# Fitting an antibody to a thioesterase surface

This site on a thioesterase from Gammaproteobacteria posed a problem of mixed chemistry. Acidic and basic side chains lay among small hydrophobic patches, spread over strands and loops. A binder covering such a surface has to displace water from polar groups and offer them suitable partners in return.

Target sequence: MPRVKINMPEEFLFTMEHPVRFSDLDYAKHLNSVAMVHILHEARLQFLASLGLTEANIFGLGMVVTDMAVDYRSQSFAKDVLVIEVGVSRFNKYGCDICFQITNSALDRVVCNAKQGVVFFDFDKHKIAAVPLAFKSLVGESDE

Starting antibody Fv: VH: EVTLKESGPALVKPTQTLTLTCTFSGFSLSTPGVGVGWIRQPPGKALEWLANIYNNDRKVYNPSLKNRLTISKDTSKNQVVLTMTNMDPVDTATYYCARSRHSAFGVWGQGTMVTVSS VL: DIQMTQSPSSLSASVGDRVTITCLASEDIAFDLAWYQQKPGKAPKLLIYAADNLQSGVPSRFSGSGSGTDYTLTISSLQPEDFATYYCQQSYDGTITFGGGTKVEIK

Predicted starting complex, target first:
């Protein structure tokens, strides 16, 4: 079966934990595939917050998700603790990819690889804008 | 830059206890999902995993050696210590420590050769 | 108690060749497999983790594939610096097992 290939960045910039809760499960008592997407959304918001940013204000611009890919590798169950690592890659003029690698901490096993393609939006001009140089600098695009 | 370095004796007599220290920099063992492991390699032979210790103090040992191994960490000193009892000449090997993430060892120390002989 | 059978144990190849190395697990390991390269006198270097994730700084000619019990490392066009010994490694059962190694030699 073909599999979505998601290249991870050289470096992850943010790490958080997410204990799998009963509300995250489907009827078969496994982590719901839709719940994973909700976890990715929260991780992106917490990543931005760790940089002093919000998705509505990244140096005066908004961040908008344009596409997403999720590669589910193994199941997770209630009371498992997921470790979510967040990084950034694949910059172009108007955007980049927010990359996620999710590991089951007890098993040290990759559960999921994911990415969200994002663009930057100028609310005043109602159009997509170039990636802020300040954002690139903040995430170390020109470092290392 | 992430680095790890093994230290300990180069020569150990049979029956003695080997103590190896892994000193690392450029990362914290308090970070979720991070571990340090020990791997050895006898001259000309394949790699053999010994033990891992993780940020949450979870410890995992090679089942064939677990009665001889103890792994511990000192997060404030960025050190992991491996103790192996009752050394034998067949335990002669290069001993590596390595950072564990995602079920794999992405950064390795240079290794330290330990010879067991009388 | 997962056994890893790596094949071949050695192979000879020329620069530019496509090389494949296989690793067979005694039971389903659900992509929990890594590949390493080791040159004489050096520590191993991680190439691939989680079956097909390319480690940072590893050339794109290296790729991993497989699922279940059968996994493959592929070098699409062998380079002079790729002559080395390659190891697979599983960690699915909480313990870690390396394959026996594959020595890739110049023909």
């Amino acid at each position: 079966m073909p599999r979505v290939k998601i290249n991870m960045p050289e470096e992850f910039l943010f790490t958080m934990e997410h204990p799998v809760r009963f509300s995250d499960l489907d009827y078969a008592k496994h982590l719901n595939s839709v719940a994973m997407v909700h976890i990715l959304h929260e991780a992106r918001l917490q990543f931005l917050a760790s940089l002093g940013l919000t998705e509505a204000n990244i140096f005066g611009l908004g961040m908008v998700v344009t596409d997403m890919a999720v590669d589910y590798r193994s199941q997770s169950f209630a009371k498992d603790v997921l470790v979510i690592e967040v990084g950034v890659s694949r910059f172009n003029k108007y955007g980049c990819d927010i990359c996620f690698q999710i590991t089951n901490s007890a098993l040290d096993r990759v559960v999921c690889n994911a990415k969200q393609g994002v663009v930057f939006f100028d609310f005043d001009k109602h159009k997509i804008a170039a990636v802020p140089l300040a954002f690139k600098s903040l995430v170390g695009e020109s470092d290392e | 830059e992430v680095t790890l370095k093994e230290s300990g004796p180069a020569l150990v007599k049979p029956t003695q206890t080997l103590t190896l220290t892994c000193t690392f920099s450029g990362f914290s063992l308090s970070t979720p999902g991070v571990g340090v492991g020990w791997i050895r390699q006898p001259p000309g032979k394949a790699l053999e995993w010994l033990a891992n210790i993780y940020n949450n103090d979870r410890k995992v040992y090679n089942p064939s050696l677990k009665n001889r191994l103890t792994i511990s960490k000192d997060t404030s000193k960025n050190q992991v210590v491996l103790t192996m009892t009752n050394m034998d000449p067949v335990d002669t090997a290069t001993y590596y420590c390595a950072r564990s993430r995602h079920s794999a060892f992405g950064v390795w120390g240079q290794g330290t050769m330990v010879t067991v002989s009388s | 108690d997962i056994q890893m059978t790596q094949s071949p144990s050695s192979l000879s190849a020329s620069v530019g060749d496509r090389v494949t190395i296989t690793c067979l697990a005694s039971e389903d390991i659900a992509f929990d497999l890594a590949w390493y390269q080791q040159k004489p006198g050096k520590a191993p270097k991680l190439l691939i983790y989680a079956a097909d994730n390319l480690q940072s700084g590893v050339p794109s000619r290296f790729s991993g594939s497989g699922s279940g019990t059968d996994y493959t490392l592929t070098i699409s066009s062998l380079q002079p610096e790729d002559f080395a010994t390659y190891y697979c490694q599983q960690s699915y059962d909480g313990t870690i097992t390396f394959g026996g190694g594959t020595k890739v030699e110049i023909k």

Every structure and binding effect described here was predicted by computer, and none was measured. Residues are numbered sequentially along each chain, without an antibody numbering scheme, and antibody residues are marked heavy or light.

In the starting model, the heavy CDR2 and CDR3 loops met the target loop around A106 and D108, and heavy CDR3 also reached target E85 and Q101. The light chain faced the target's basic K5, R73 and R109. Each trial made one swap in the baseline, meaning the best design so far.

## The heavy loops around target A106, D108 and E85

Trial 1 made the swap heavy R58K, and computed binding went down. The CDR2 arginine had rested against target A106 and hydrogen-bonded to its backbone. The lysine variant could not be placed reliably, so its contacts were unknown. Since lysine kept the positive charge, the loss suggested a role for arginine's longer reach or its flat guanidinium group. Arginine stayed.

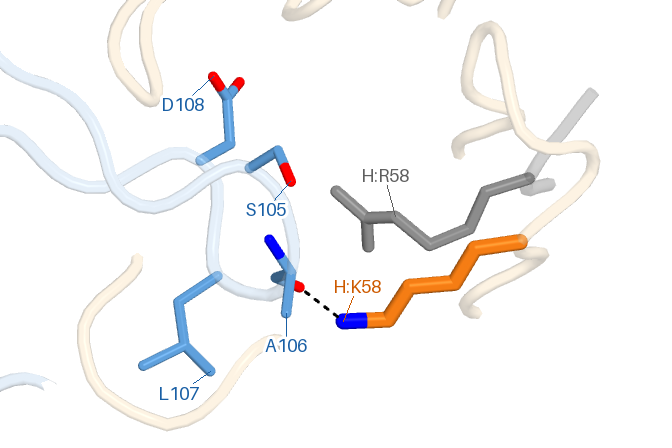
Heavy R58K is shown with the old side chain in gray, the new one in orange and target S105, A106, L107 and D108 in blue. Throughout, dashed lines are the polar contacts of just the one model drawn; some don't hold up in repeat predictions, and the text doesn't count them.

In trial 2, heavy H102R left computed binding about where it was. The CDR3 histidine had hydrogen-bonded to target E85 and Q101 and lain against Q101 and V110. Arginine formed a salt bridge with E85 and kept both the Q101 bond and a backbone bond to target D108. However, the packing at this position disappeared, as did that of heavy R58 on target A106. Gains and losses may have cancelled, and the baseline kept histidine.

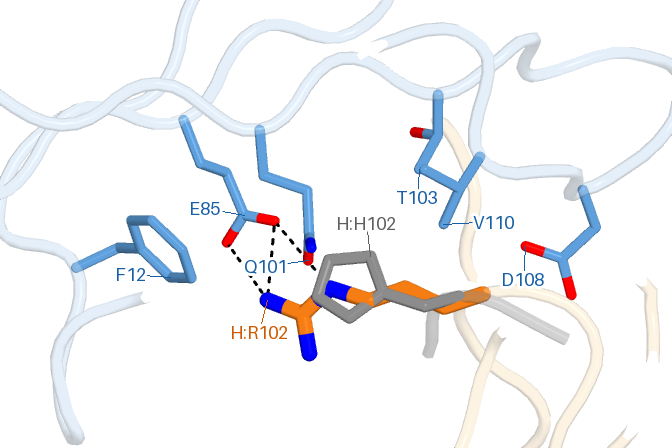
Heavy H102R is shown with target E85, Q101, D108 and V110.

Heavy S103E, in trial 3, ranked lower. This CDR3 serine had been closely tied to target D108 by hydrogen bonds, including a backbone-to-backbone pairing. The variant gave no dependable structure, but backbones that close probably left little room for a longer side chain. A carboxylate beside D108 may also have been repelled. The swap was dropped.

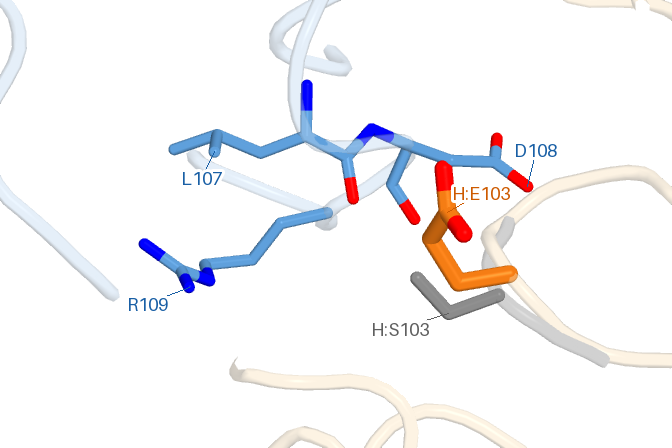
Heavy S103E is laid onto the baseline's pose beside target L107, D108 and R109.

The predicted effect of heavy H102L in trial 4 was negative, and the baseline held. Leucine's placement was uncertain, but its side chain could not have replaced histidine's hydrogen bonds to target E85 and Q101. Together with the tolerated arginine, this suggested that the position needed a hydrogen-bond donor more than a particular shape.

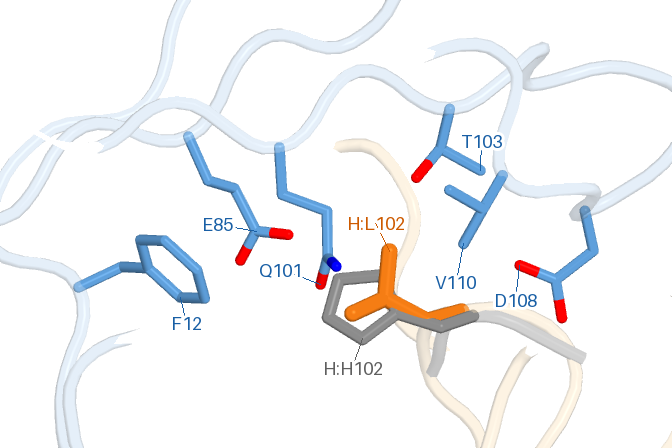
Heavy H102L is overlaid on the baseline's pose near target E85, Q101, D108 and V110.

## Light and heavy CDR2 against the target loops

Trial 5 tested light D52W, which was predicted to diminish binding and was set aside. The aspartate had formed a salt bridge with target R73, while its backbone hydrogen-bonded to target K5. No trustworthy arrangement emerged for tryptophan. A bulky, mostly nonpolar ring was plausibly a poor substitute for a small polar group between these basic residues.

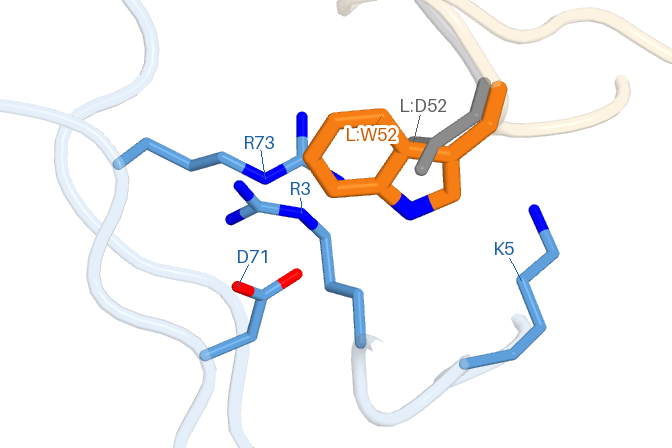
Light D52W is laid onto the baseline's pose among target R3, K5, D71 and R73.

With heavy R58Y in trial 6, the modelled interaction got weaker. Arginine's contacts with target A106 were again at stake, and the new geometry remained unresolved. Tyrosine can both pack and donate a hydrogen bond, but its rigid ring may have been unable to aim the hydroxyl at the target backbone. The baseline retained arginine.

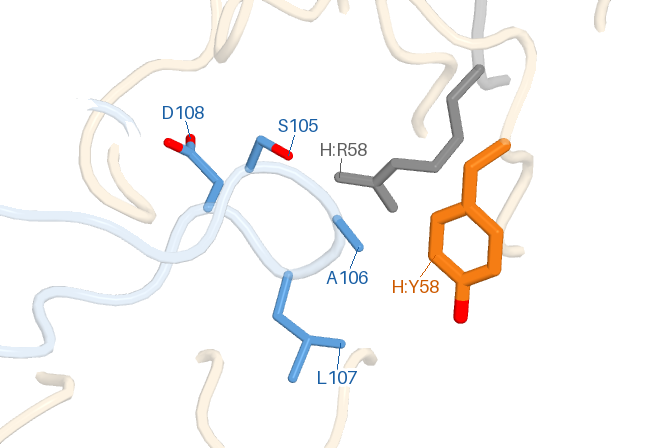
Heavy R58Y appears beside the target loop from S105 to D108.

## In and around the contacts with target S105 to R109

Trial 7 introduced heavy S100A, and computed binding went up. The CDR3 serine had hydrogen-bonded to target D108, whereas alanine made no lasting target contact. Elsewhere, light S56 gained a hydrogen bond to target E10. Perhaps the serine's bond had not repaid the cost of stripping water from its hydroxyl, or perhaps alanine let the antibody settle differently. The variant became the baseline.

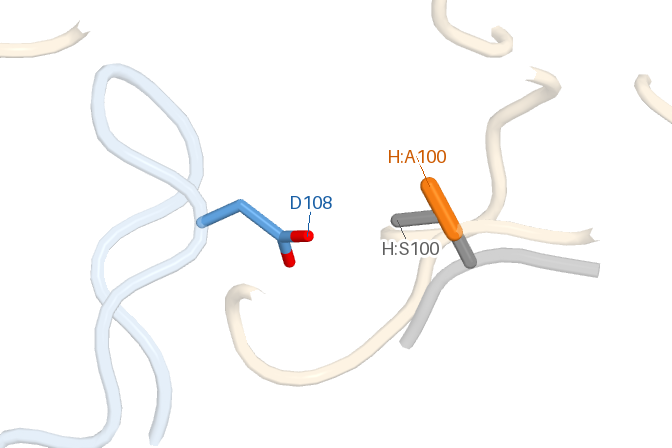
Heavy S100A is shown with target D108.

Heavy K59E ranked higher in trial 8 and was carried forward alongside heavy S100A. Neither lysine nor glutamate at this CDR2 position touched the target consistently, so the contacts did not explain the result. The charge reversal could have acted through longer-range electrostatics or the shape of the loop.

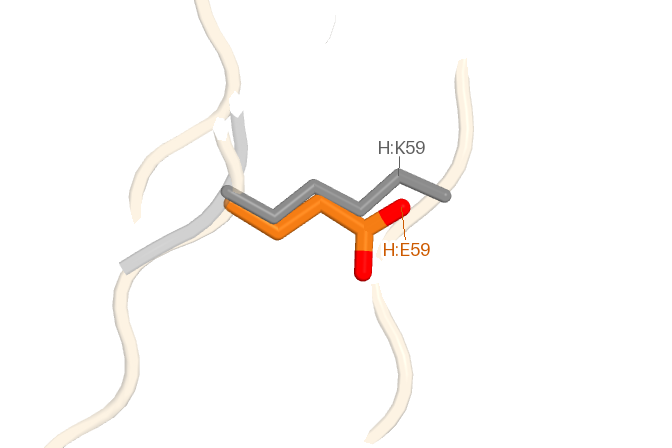
Heavy K59E is shown with no target residue close enough to be drawn.

In trial 9, heavy R58E sent computed binding sharply down. In this baseline, arginine had hydrogen-bonded to the backbone of target S105 and A106 and leaned on A106. Glutamate could not be positioned with confidence, and its carboxylate would have had no hydrogen to donate to backbone carbonyls. With lysine and tyrosine also ranking lower, arginine's combination of reach and donor geometry seemed important, and it stayed.

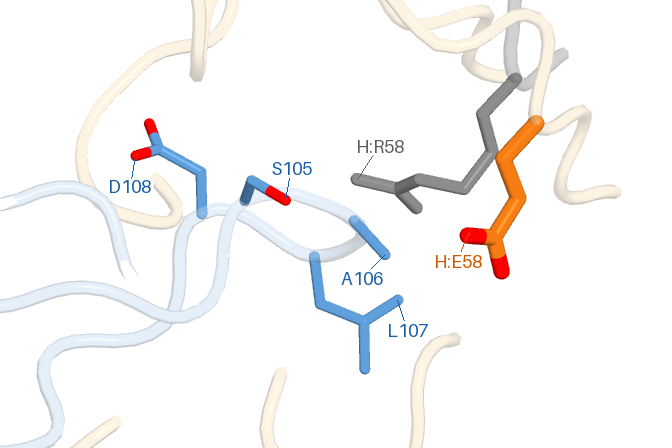
Heavy R58E is drawn next to target S105, A106, L107 and D108.

Trial 10, heavy S103Y, had a strongly negative predicted effect and was not kept. The serine's hydrogen bonding with target D108 gave way to an uncertain model. Because both neutral tyrosine and charged glutamate fared poorly, size was the simplest shared explanation: either could have pushed the paired backbones apart.

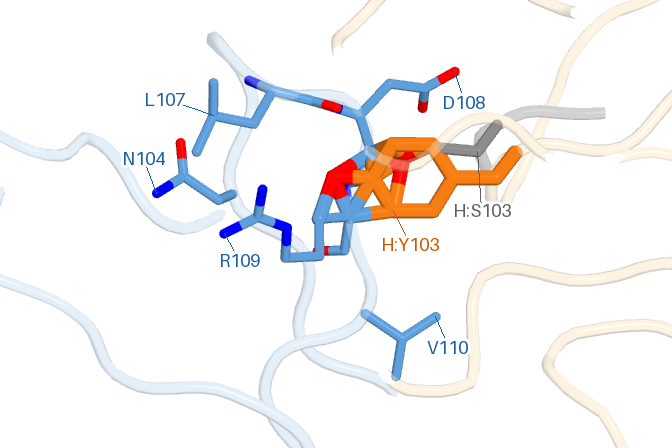
Heavy S103Y is shown among target N104, L107, D108, R109 and V110.

The modelled interaction got much weaker with heavy Y54R in trial 11. The CDR2 tyrosine had lain against target D108, and no reliable contacts could be assigned to its replacement. Arginine near aspartate might look attractive, but D108 already had hydrogen-bond partners in heavy CDR3. A flat ring covering that network may have suited it better than a flexible charged chain. Tyrosine remained.

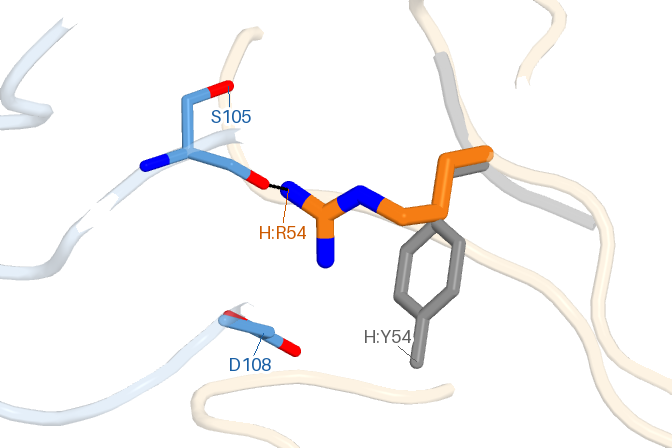
Heavy Y54R appears with target S105 and D108.

Light D32W, the swap in trial 12, ranked far lower and left the baseline unchanged. This CDR1 aspartate had formed a salt bridge with target R109. Although the variant's binding geometry was unclear, tryptophan necessarily removed the negative charge and probably crowded the arginine too. This one swap could not separate the two effects.

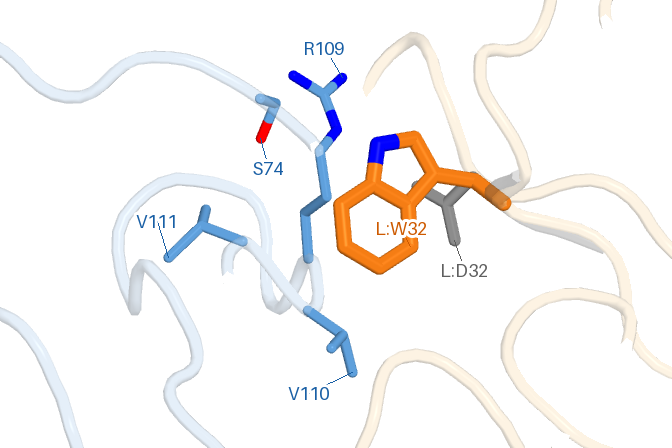
Light D32W is overlaid on the baseline's pose near target S74, R109, V110 and V111.

## The flanks near target E17, M8 and K5

Trial 13 tested heavy N55Y, which was predicted to boost binding. The CDR2 asparagine had made no persistent contact with the target. Tyrosine hydrogen-bonded to target E17, on a strand, and packed against E17 and S105. Its greater length apparently spanned a gap, with the ring supplying surface and the hydroxyl suiting an acidic partner. The swap joined the baseline.

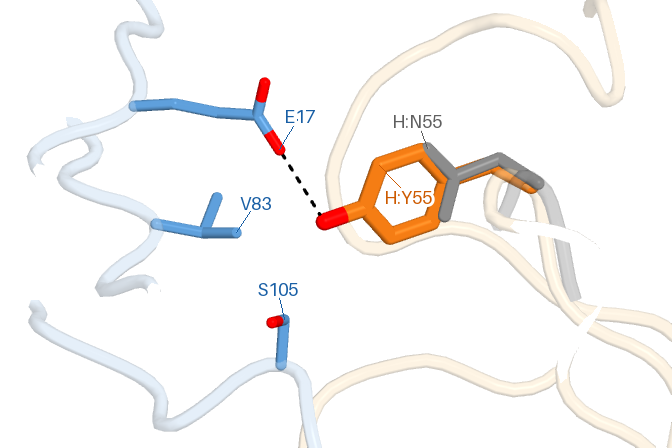
Heavy N55Y is shown with target E17, V83 and S105.

With light N53F in trial 14, the modelled interaction got stronger. The CDR2 asparagine had hydrogen-bonded to target N113, whereas phenylalanine nestled against both N113 and M8. Heavy H102 also lost its hydrogen bond to target Q101. Aromatic rings pair well with methionine, and burying that nonpolar surface plausibly outweighed the lost polar contacts. This swap was carried forward.

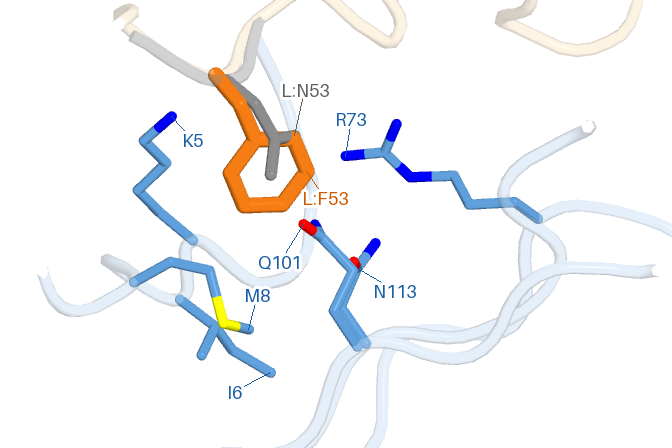
Light N53F is drawn among target K5, I6, M8, R73, Q101 and N113.

In trial 15, light D52N ranked about level with the baseline, so aspartate stayed. By then it formed salt bridges with target K5 and R73, as well as its backbone bond to K5. Asparagine made only a hydrogen bond to R73, and heavy P32 lost its packing against target T15. Set beside the tryptophan result, this suggested that a compact polar side chain mattered more here than the charge.

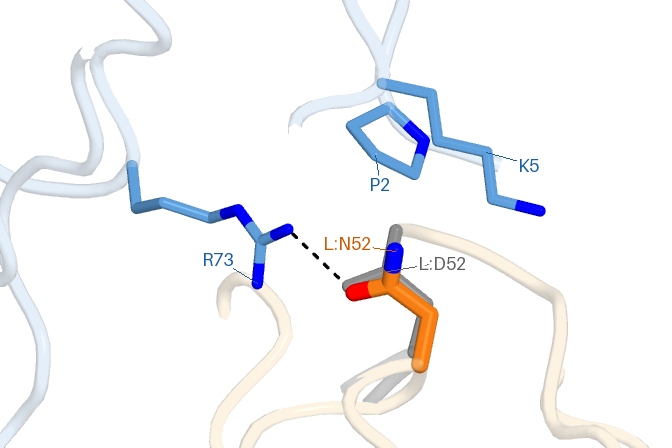
Light D52N is shown beside target P2, K5 and R73.

## The whole interface

The best design carried heavy N55Y/K59E/S100A and light N53F. It ranked far higher than the start in computed binding, and its interface was predicted with confidence.

Final antibody Fv: VH: EVTLKESGPALVKPTQTLTLTCTFSGFSLSTPGVGVGWIRQPPGKALEWLANIYYNDREVYNPSLKNRLTISKDTSKNQVVLTMTNMDPVDTATYYCARARHSAFGVWGQGTMVTVSS VL: DIQMTQSPSSLSASVGDRVTITCLASEDIAFDLAWYQQKPGKAPKLLIYAADFLQSGVPSRFSGSGSGTDYTLTISSLQPEDFATYYCQQSYDGTITFGGGTKVEIK

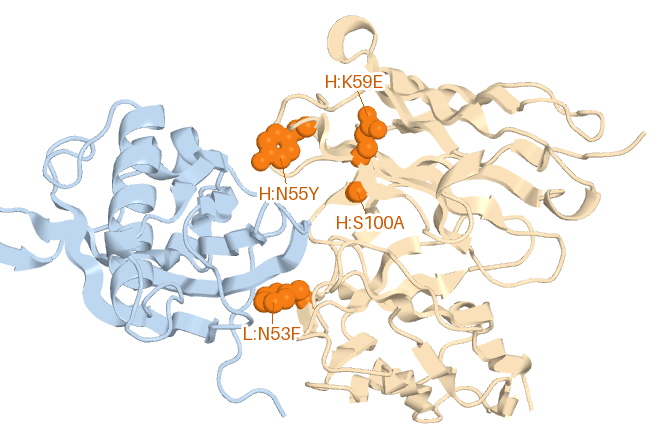
The final complex is shown with the target in pale blue, the antibody in pale orange and the side chains that differ from the start as orange spheres.

## What the target wanted from a binder

The predictions favored a close fit to the target loop from S105 to R109. That meant a small serine at heavy 103 for backbone pairing with D108, tyrosine at heavy 54 against the same residue, and arginine at heavy 58 for the A106 backbone. Aspartate was preferred to tryptophan at light 32 beside target R109, although the final model showed packing there in place of the earlier salt bridge.

Other positions allowed some latitude. Heavy 102 accepted histidine or arginine as a donor to target E85, and light 52 accepted aspartate or asparagine beside target R73. On the flanks, the predictions favored aromatic rings: tyrosine at heavy 55 for target E17 and S105, and phenylalanine at light 53 for target M8 and N113. They also favored alanine at heavy 100 and glutamate at heavy 59, neither in steady contact with the target. Heavy P32 and R101 and light F31, Y49 and Y92 were among the contacting residues never varied, so their preferences remained unknown.

The predictions argued against enlarging heavy 103, putting tryptophan at light 32 or 52, or removing the donor at heavy 102. They also warned against choosing by charge alone, since lysine did not stand in for heavy R58, and arginine at heavy 54 fared poorly despite the target aspartate beside it.